# Supplementary Note: Interface Determinants of a Two-Helix Minibinder for NAD(P)H-Dependent Oxidoreductase Subunit E

## The covered surface

The target is subunit E of an NAD(P)H-dependent oxidoreductase from an alphaproteobacterium. The surface considered here combines its amino-terminal helix, which carries aromatic, basic and small polar side chains, with a nearby patch of loops and strand edges that is largely nonpolar. The binder is an 84-residue minibinder made of two long helices. All structures and binding outcomes below are computed by a prediction model; none is measured in an assay.

Target sequence: MEAFIESWTARHGATRDQLLPLLHAVQKEAGYIDDAQVPLIAQALNLTRADVHGVITFYHDFRRVPPGRHIVKLCRAESCQSRGGAAVEHKAAQILGVAMGETRSDGQLSLEPVYCLGLCAIGPNALVDGRPVAGIDAKVLERIAAEMAA

Starting design: SHYLKKQLKFYDKKLTIIEKQLKITMEEIEITKRLIKISSGKIQKYYQKKLIKLMLKYNFLDKKYDFYFKKFSEVKVLIKKLAA

A model of the two together, with the target as the first chain:
């Protein structure tokens, strides 16, 4: 991880405006942000550990524990909620076998919130392993569950 | 070392091109989101379809970036090892 952070700052700069991009890159590489990486990130960007920790805890995007093999993010934006997003979230828990914010006990799937996809007029929306899916319903959730059972 | 430095330059060039593509695609995404916000009816649906295509393009480029960044980092570690 230290070599990864050094390579990142070599390409993007070792400045504080790189904190969010670097945190996203670290999470994509390792799956989560290990507490052990916080001092390395802080040192690389000339920030305090408190600065880095504060950003990690403020934003919804960051994990501090390992995720499941697959990640389904459901839109929780207020406009999606008013279009039946809460009902979809409940059905997702039943069909996928995992509650919002949790990782299924077999380690295969994490269900997470996402905000501001910009697709709210189509209905509830999601990201499935980073791929956008519009108009999530029970049929689409069952297809996702079947794809991830393999 | 000369061979490894050539590899590093190759991956650096690939990453630079992809970084520009990611930036342009993200700018298009943000513009399209604003157009969705201020439009309605068939025009809004047009921009929503465009947004989905742009997000898929971004995801593809992002995965391509990760591939080359991993290669760049591996070569950089090897160069450091040989210099030590």
């Amino acid at each position: 991880m230290e070599a990864f952070i050094e390579s990142w700052t070599a390409r993007h700069g070792a400045t504080r405006d790189q904190l969010l991009p670097l945190l996203h890159a670290v999470q994509k590489e390792a799956g989560y942000i290990d507490d052990a990486q916080v001092p390395l990130i802080a040192q690389a960007l000339n920030l305090t550990r408190a600065d880095v920790h504060g950003v990690i805890t403020f934003y919804h995007d960051f994990r501090r524990v390992p995720p499941g093999r697959h990640i389904v993010k459901l839109c929780r934006a207020e406009s999606c909620q008013s279009r039946g997003g809460a009902a979809v979230e409940h059905k997702a828990a039943q069909i996928l076998g995992v509650a919002m914010g949790e990782t299924r006990s077999d380690g295969q799937l994490s269900l997470e919130p996402v905000y501001c996809l910009g697709l709210c007029a189509i209905g509830p929306n999601a990201l499935v392993d980073g791929r956008p899916v519009a108009g999530i319903d029970a049929k689409v959730l069952e297809r996702i569950a079947a794809e991830m059972a393999a | 070392s000369h061979y490894l430095k050539k590899q590093l330059k190759f991956y650096d060039k690939k990453l630079t091109i992809i970084e520009k593509q990611l930036k342009i695609t993200m700018e298009e995404i943000e513009i399209t989101k604003r157009l969705i916000k201020i439009s309605s009816g068939k025009i809004q649906k047009y921009y929503q379809k465009k947004l989905i295509k742009l997000m898929l393009k971004y995801n593809f480029l992002d995965k391509k970036y990760d591939f080359y960044f991993k290669k760049f980092s591996e070569v950089k570690v090897l160069i450091k090892k040989l210099a030590a």

The model does not settle on one reliable arrangement for the starting design, so its contacts cannot be read. Each step below is compared with the running best, the best-ranked design up to that point.

## Positions along both binder helices

The first step places tyrosine in place of Leu15 on helix 1 and glutamine in place of Lys76 on helix 2. Neither original residue has a contact that can be assigned. The double mutation likely disfavors complex formation, by prediction, and the starting design remains the running best. The variant has no dependable pose either, so contacts do not explain the result.

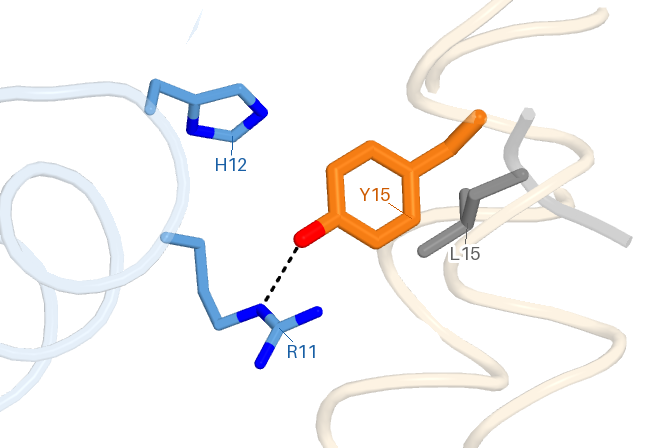
Leu15 (gray) and its tyrosine replacement (orange) near target residues Arg11 and His12 (blue). In every panel, a dashed line is a polar contact in that particular model; a bond that most other predictions lack is treated as absent in the text.

The next step combines tyrosine in place of Glu19, threonine in place of Ile36 and isoleucine in place of Val77. The first two lie on helix 1, the third on helix 2, and none has a readable contact beforehand. Predicted affinity for the triple variant goes down, and the running best is unchanged. With the pose still unsettled, the loss cannot be assigned to any one mutation.

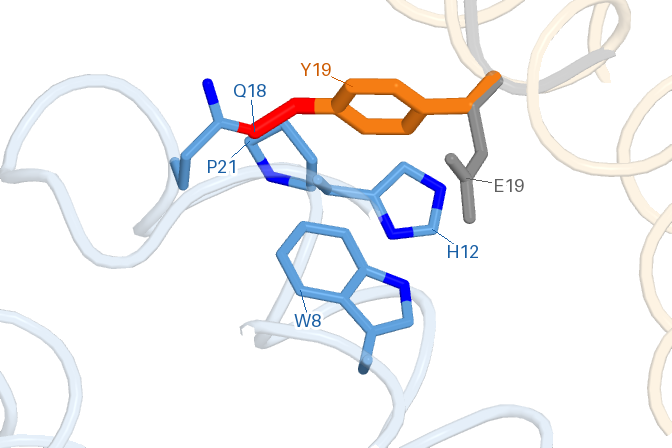
Tyrosine in place of Glu19, with the old binder laid onto the new pose, near target Trp8, His12, Gln18 and Pro21.

Leucine in place of Lys33 on helix 1 is then tested with phenylalanine in place of Leu51 and arginine in place of Met55, both on helix 2. Again, the original contacts are undefined. The predicted consequence of the three mutations is weakened binding, and the starting design stays in place. Exchanging nonpolar Met55 for a charged side chain may contribute, but no contact confirms it.

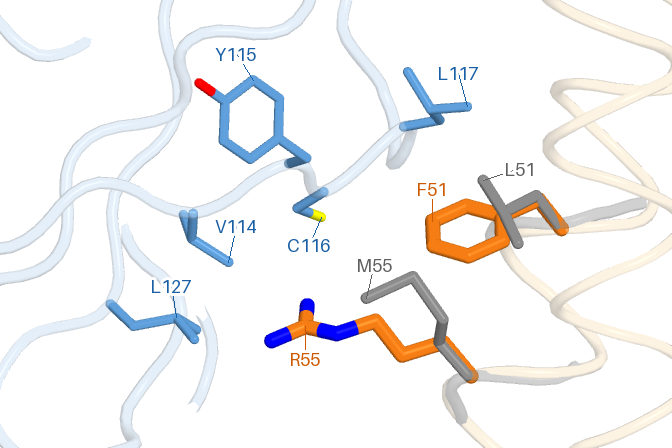
Phenylalanine in place of Leu51 and arginine in place of Met55, with the old binder laid onto the new pose, near target Val114, Tyr115, Cys116, Leu117 and Leu127.

The following step puts alanine in place of Phe69 and arginine in place of Lys80, both on helix 2 and both without an assignable contact. The pair likely disfavors complex formation, according to the model, and is not carried forward. Alanine removes a large aromatic surface, whereas arginine keeps the positive charge, so the first change is the more plausible cause, though the two are not separated.

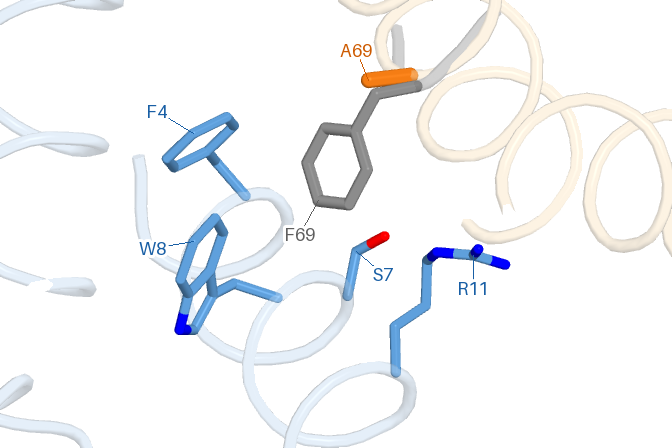
Alanine in place of Phe69 near target Phe4, Ser7, Trp8 and Arg11.

Two more helix 2 positions change next: glycine in place of Asn59 and glutamate in place of Phe72. Their earlier contacts are equally unclear. Predicted affinity for the double variant goes down, leaving the running best as it was. Glycine is unfavorable within helices and glutamate replaces a nonpolar ring with charge; either could matter, but the contacts do not decide.

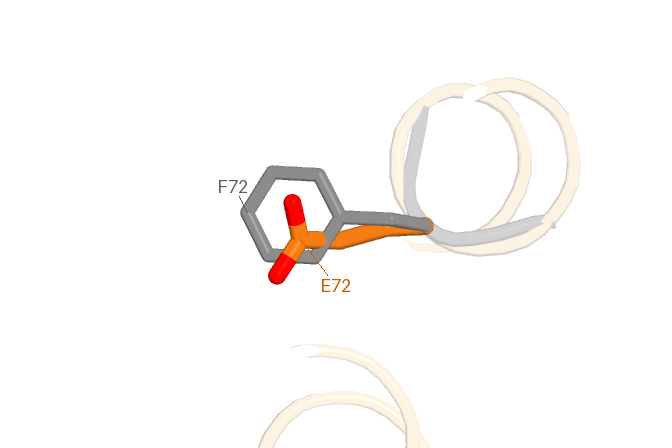
Glutamate in place of Phe72, with the old binder laid onto the new pose and no target residue close enough to be drawn.

## Helix 2, from the strand edge to the amino-terminal helix

Tryptophan in place of Asn59 is tested alone, still from a design whose contacts cannot be read. The predicted consequence is strengthened binding, and the variant becomes the running best. Trp59 now rests against target Gly130 and Arg131. Its broad aromatic surface probably offers more contact than asparagine could.

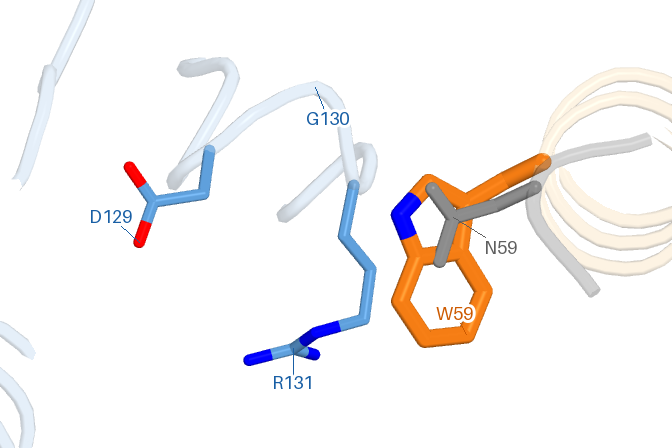
Tryptophan in place of Asn59 near target Asp129, Gly130 and Arg131.

Further along helix 2, histidine in place of Ser73 alters a residue that hydrogen-bonds to target Ser7. The mutation likely leaves complex formation unaffected, as modelled, and serine is retained. His73 keeps that hydrogen bond and adds contacts with target Ala3, Phe4 and Ser7, while the binder's Phe72 loses its contact with Ser7. The gain and loss may roughly cancel.

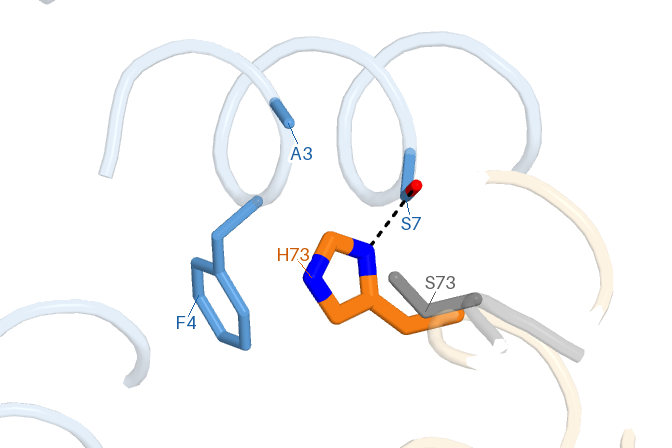
Histidine in place of Ser73 near target Ala3, Phe4 and Ser7.

Phenylalanine in place of Asp66 removes a salt bridge with target Lys28. Predicted affinity for the variant goes up, and it becomes the running best. Phe66 lies against target Phe4, Trp8, Ala25 and Lys28. Elsewhere, binder Met55 gains contact with target Leu119 and Tyr65 with Trp8, while Glu19 loses a hydrogen bond to His12 and Gln48 loses contact with Ala121. Nonpolar contact with the target's aromatic residues probably outweighs the lost charge pair.

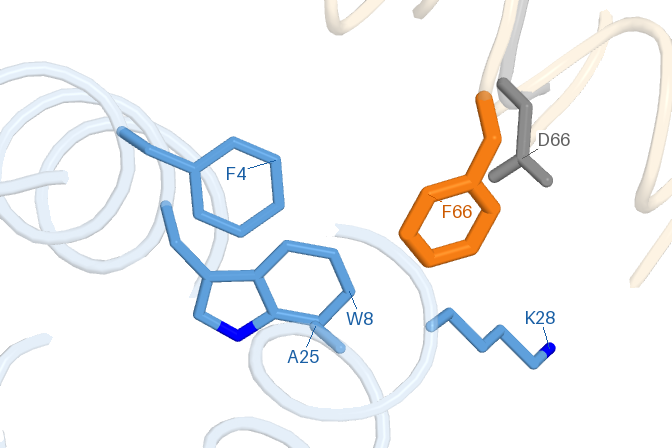
Phenylalanine in place of Asp66 near target Phe4, Trp8, Ala25 and Lys28.

## Around the target's Arg11 and Trp8

The next step joins lysine in place of Leu15, which contacts target Arg11, with proline in place of Ser73, which hydrogen-bonds to target Ser7. The predicted consequence is severely weakened binding, and the running best stands. The model no longer finds a reliable pose. Proline commonly disrupts helices and lysine brings positive charge toward an arginine, so both are suspects; their effects are not separated.

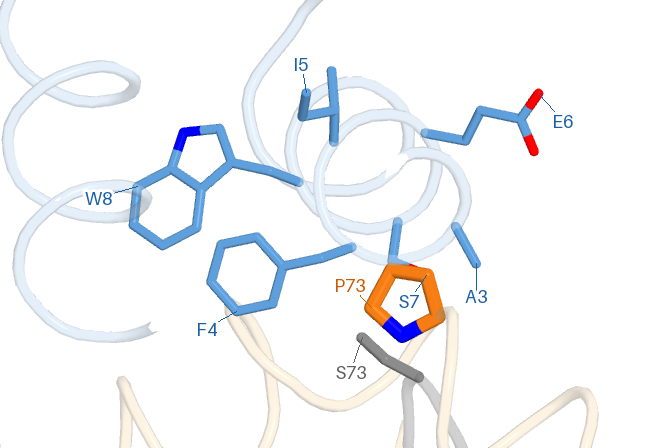
Proline in place of Ser73, laid onto the earlier design's pose, near target Ala3, Phe4, Ile5, Glu6, Ser7 and Trp8.

Three mutations follow together: asparagine in place of Asp12, which forms a salt bridge with target Arg11; histidine in place of Gln48, which touches Ile122; and isoleucine in place of Phe69, which touches Phe4, Ser7, Trp8 and Arg11. The combination likely leaves complex formation unaffected, in the model's estimate, and is not carried forward. Asn12 retains a hydrogen bond to Arg11, His48 adds contact with Ala121, and Ile69 loses only Arg11. Ser73 also gains contact with Ala3. This broadly preserved contact set fits the neutral result.

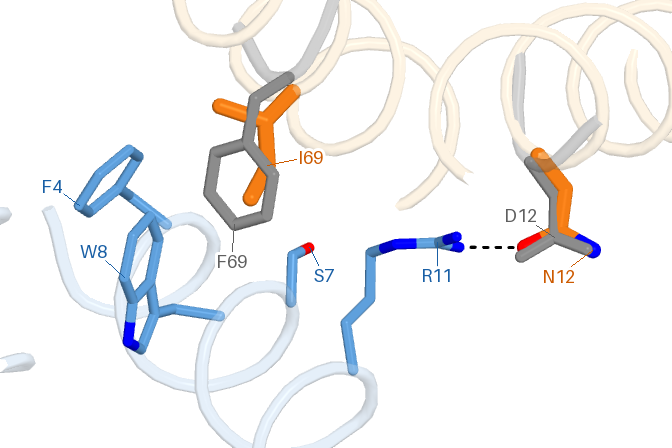
Isoleucine in place of Phe69 and asparagine in place of Asp12 near target Phe4, Ser7, Trp8 and Arg11.

Leucine in place of Ile52 is paired with phenylalanine in place of Tyr65. Ile52 contacts target Leu119, Ile122 and Ala134; Tyr65 contacts Trp8 and hydrogen-bonds to His12. Predicted affinity for the double variant goes up, and both mutations enter the running best. Leu52 exchanges Ala134 for Pro132, while Phe65 keeps Trp8 but gives up the hydrogen bond. Glu19 now hydrogen-bonds to His12, and Gln48 contacts Ala121 and hydrogen-bonds to its backbone, although Thr16 loses a hydrogen bond to Arg11. Glu19 may compensate for the lost tyrosine hydroxyl, but the gain belongs to the pair.

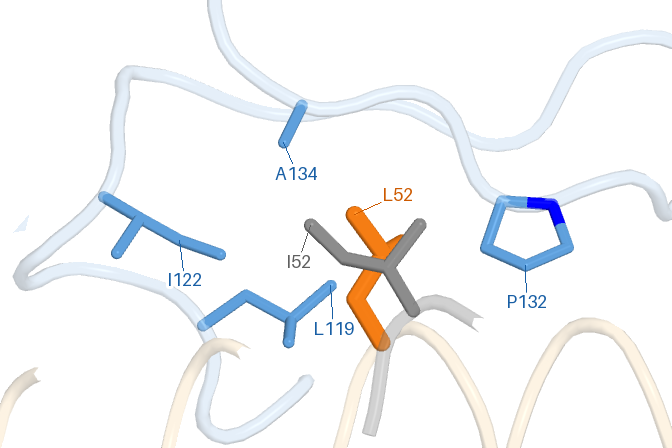
Leucine in place of Ile52 near target Leu119, Ile122, Pro132 and Ala134.

## The Ser7 region and the outer face of helix 1

Histidine in place of Lys76 changes a helix 2 residue that contacts target Ser7. The predicted consequence is strengthened binding, and the variant becomes the running best. His76 touches target Glu6 and Ser7 and hydrogen-bonds to Ser7. Thr16 regains its hydrogen bond to Arg11, and Lys70 gains contact with Glu29. The added polar interaction at Ser7 is a likely contributor.

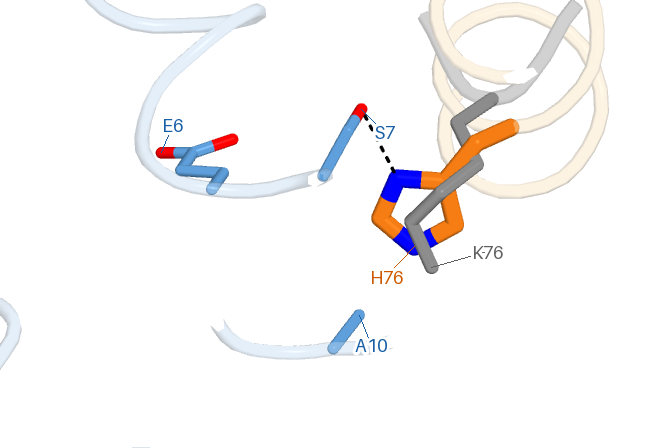
Histidine in place of Lys76 near target Glu6, Ser7 and Ala10.

Lysine in place of Glu27 reverses a charge on helix 1, at a position with no steady target contact. The mutation likely leaves complex formation unaffected, by prediction, and glutamate is kept. Lys27 makes no steady contact either, which is consistent with a position outside the interface.

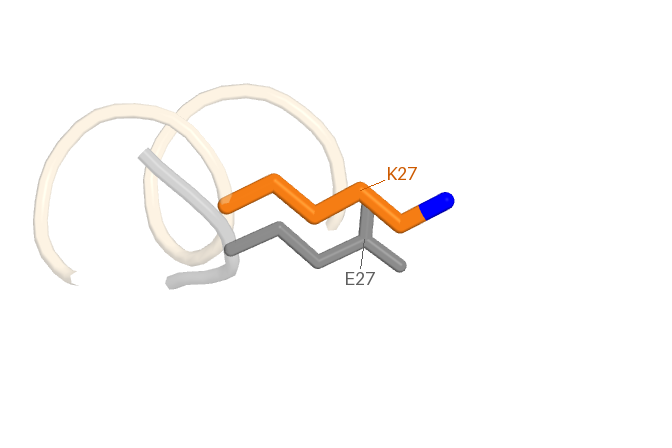
Lysine in place of Glu27, with no target residue close enough to be drawn.

## The nonpolar loop and the aromatic patch

Three helix 2 mutations are now combined: alanine in place of Gln48, which touches target Ala121 and Ile122; arginine in place of Lys49, which has no steady contact; and histidine in place of Ser73, which hydrogen-bonds to Ser7. Predicted affinity for the triple variant goes up, and all three enter the running best. Ala48 keeps Ile122, Arg49 gains it, and His73 adds Ala3, Phe4 and Ser7 contacts while retaining the hydrogen bond. Gln44 gains Ala121, and Phe66 exchanges Ala25 for Glu29. The wider contact set may help, but no single mutation can be credited.

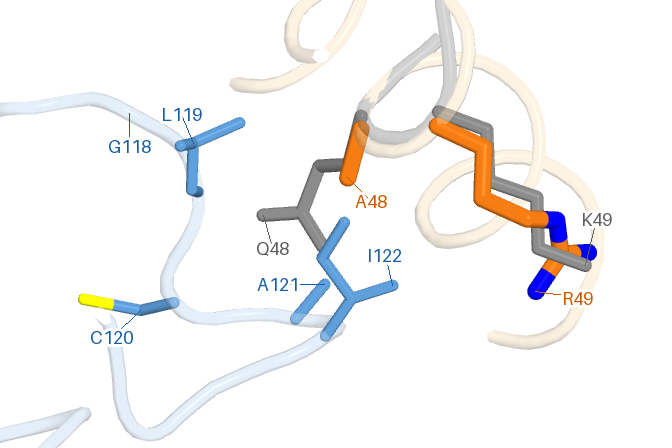
Alanine in place of Gln48 and arginine in place of Lys49 near target Gly118, Leu119, Cys120, Ala121 and Ile122.

Aspartate in place of Phe66 replaces a ring that contacts target Phe4, Lys28 and Glu29. The predicted consequence is weakened binding, and phenylalanine stays. Asp66 forms a salt bridge with Lys28 but loses Phe4 and Glu29. Trp59 also loses its hydrogen bond to the backbone of Asp129, and Lys70 its salt bridge with Glu29. As before at this position, the charge pair apparently does not repay the lost aromatic contact.

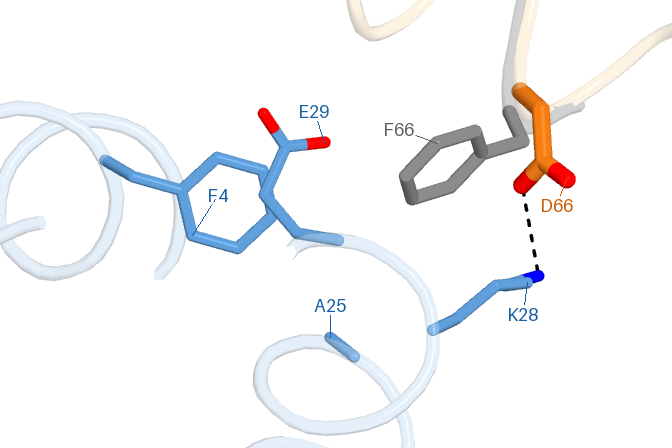
Aspartate in place of Phe66 near target Phe4, Ala25, Lys28 and Glu29.

Arginine in place of Phe65, which contacts target Trp8, is tested with tyrosine in place of Phe69, which contacts Phe4, Ser7, Trp8 and His12. The pair likely disfavors complex formation, as computed, and the running best is unchanged. Arg65 has no steady contact. Tyr69 gains hydrogen bonds to the backbones of Phe4 and Trp8 but loses His12. Losing the nonpolar ring at position 65 is a plausible cause, though the pair does not isolate it.

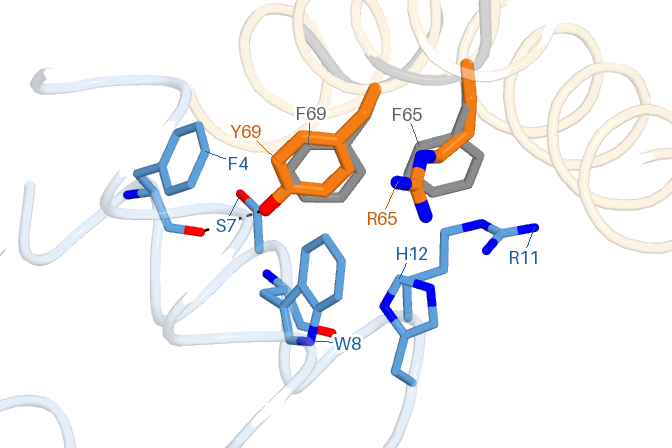
Tyrosine in place of Phe69 and arginine in place of Phe65 near target Phe4, Ser7, Trp8, Arg11 and His12.

## The complete design

The overall best is the design that gains Ala48, Arg49 and His73 on top of Trp59, Phe66, Leu52, Phe65 and His76. It ranks far above the starting design, and its predicted interface is confident.

Final design: SHYLKKQLKFYDKKLTIIEKQLKITMEEIEITKRLIKISSGKIQKYYARKLLKLMLKYWFLDKKFFFYFKKFHEVHVLIKKLAA

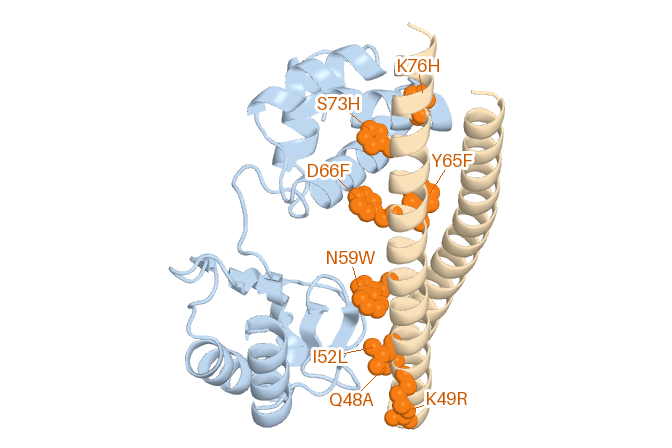
The whole final complex, with the target in pale blue, the binder in pale orange and side chains that differ from the start as orange spheres.

## What this target wants from a binder

The predictions favor a helix 2 that presents nonpolar bulk at both ends of the site. Toward the target's loop and strand patch, Leu51, Leu52, Met55 and Leu56 cover Gly118, Leu119, Ile122, Arg131 and Pro132, and tryptophan at 59 is clearly preferred to asparagine. Toward the amino-terminal helix, phenylalanine at 66 outperforms aspartate in two separate backgrounds. An aromatic residue at 65 suits Trp8, while arginine there is doubtful. Position 69 appears to want a sizeable nonpolar side chain: isoleucine is tolerated in a combination, whereas alanine and tyrosine appear only in weaker ones.

Near target Ser7, histidine at 76 is favored over lysine. Histidine at 73 is neutral alone and part of a better combination later, while proline there is best avoided. On helix 1, Leu15 is worth keeping, since both replacements occur in weaker pairs, and Asp12 and Glu19 supply negative charge to target Arg11. Asparagine is tolerated at 12 in a combination.

Lys70, Asp62 and Lys80 form predicted salt bridges with target Glu29, Lys28 and Glu6, but only Lys80 is varied, and only within a pair. Lys45 sits near target Arg83, a like-charge proximity that remains untested. Overall, the predictions favor filling the nonpolar and aromatic patches first, placing polar groups where Ser7 and Arg11 can use them, and avoiding charge where a ring already fits.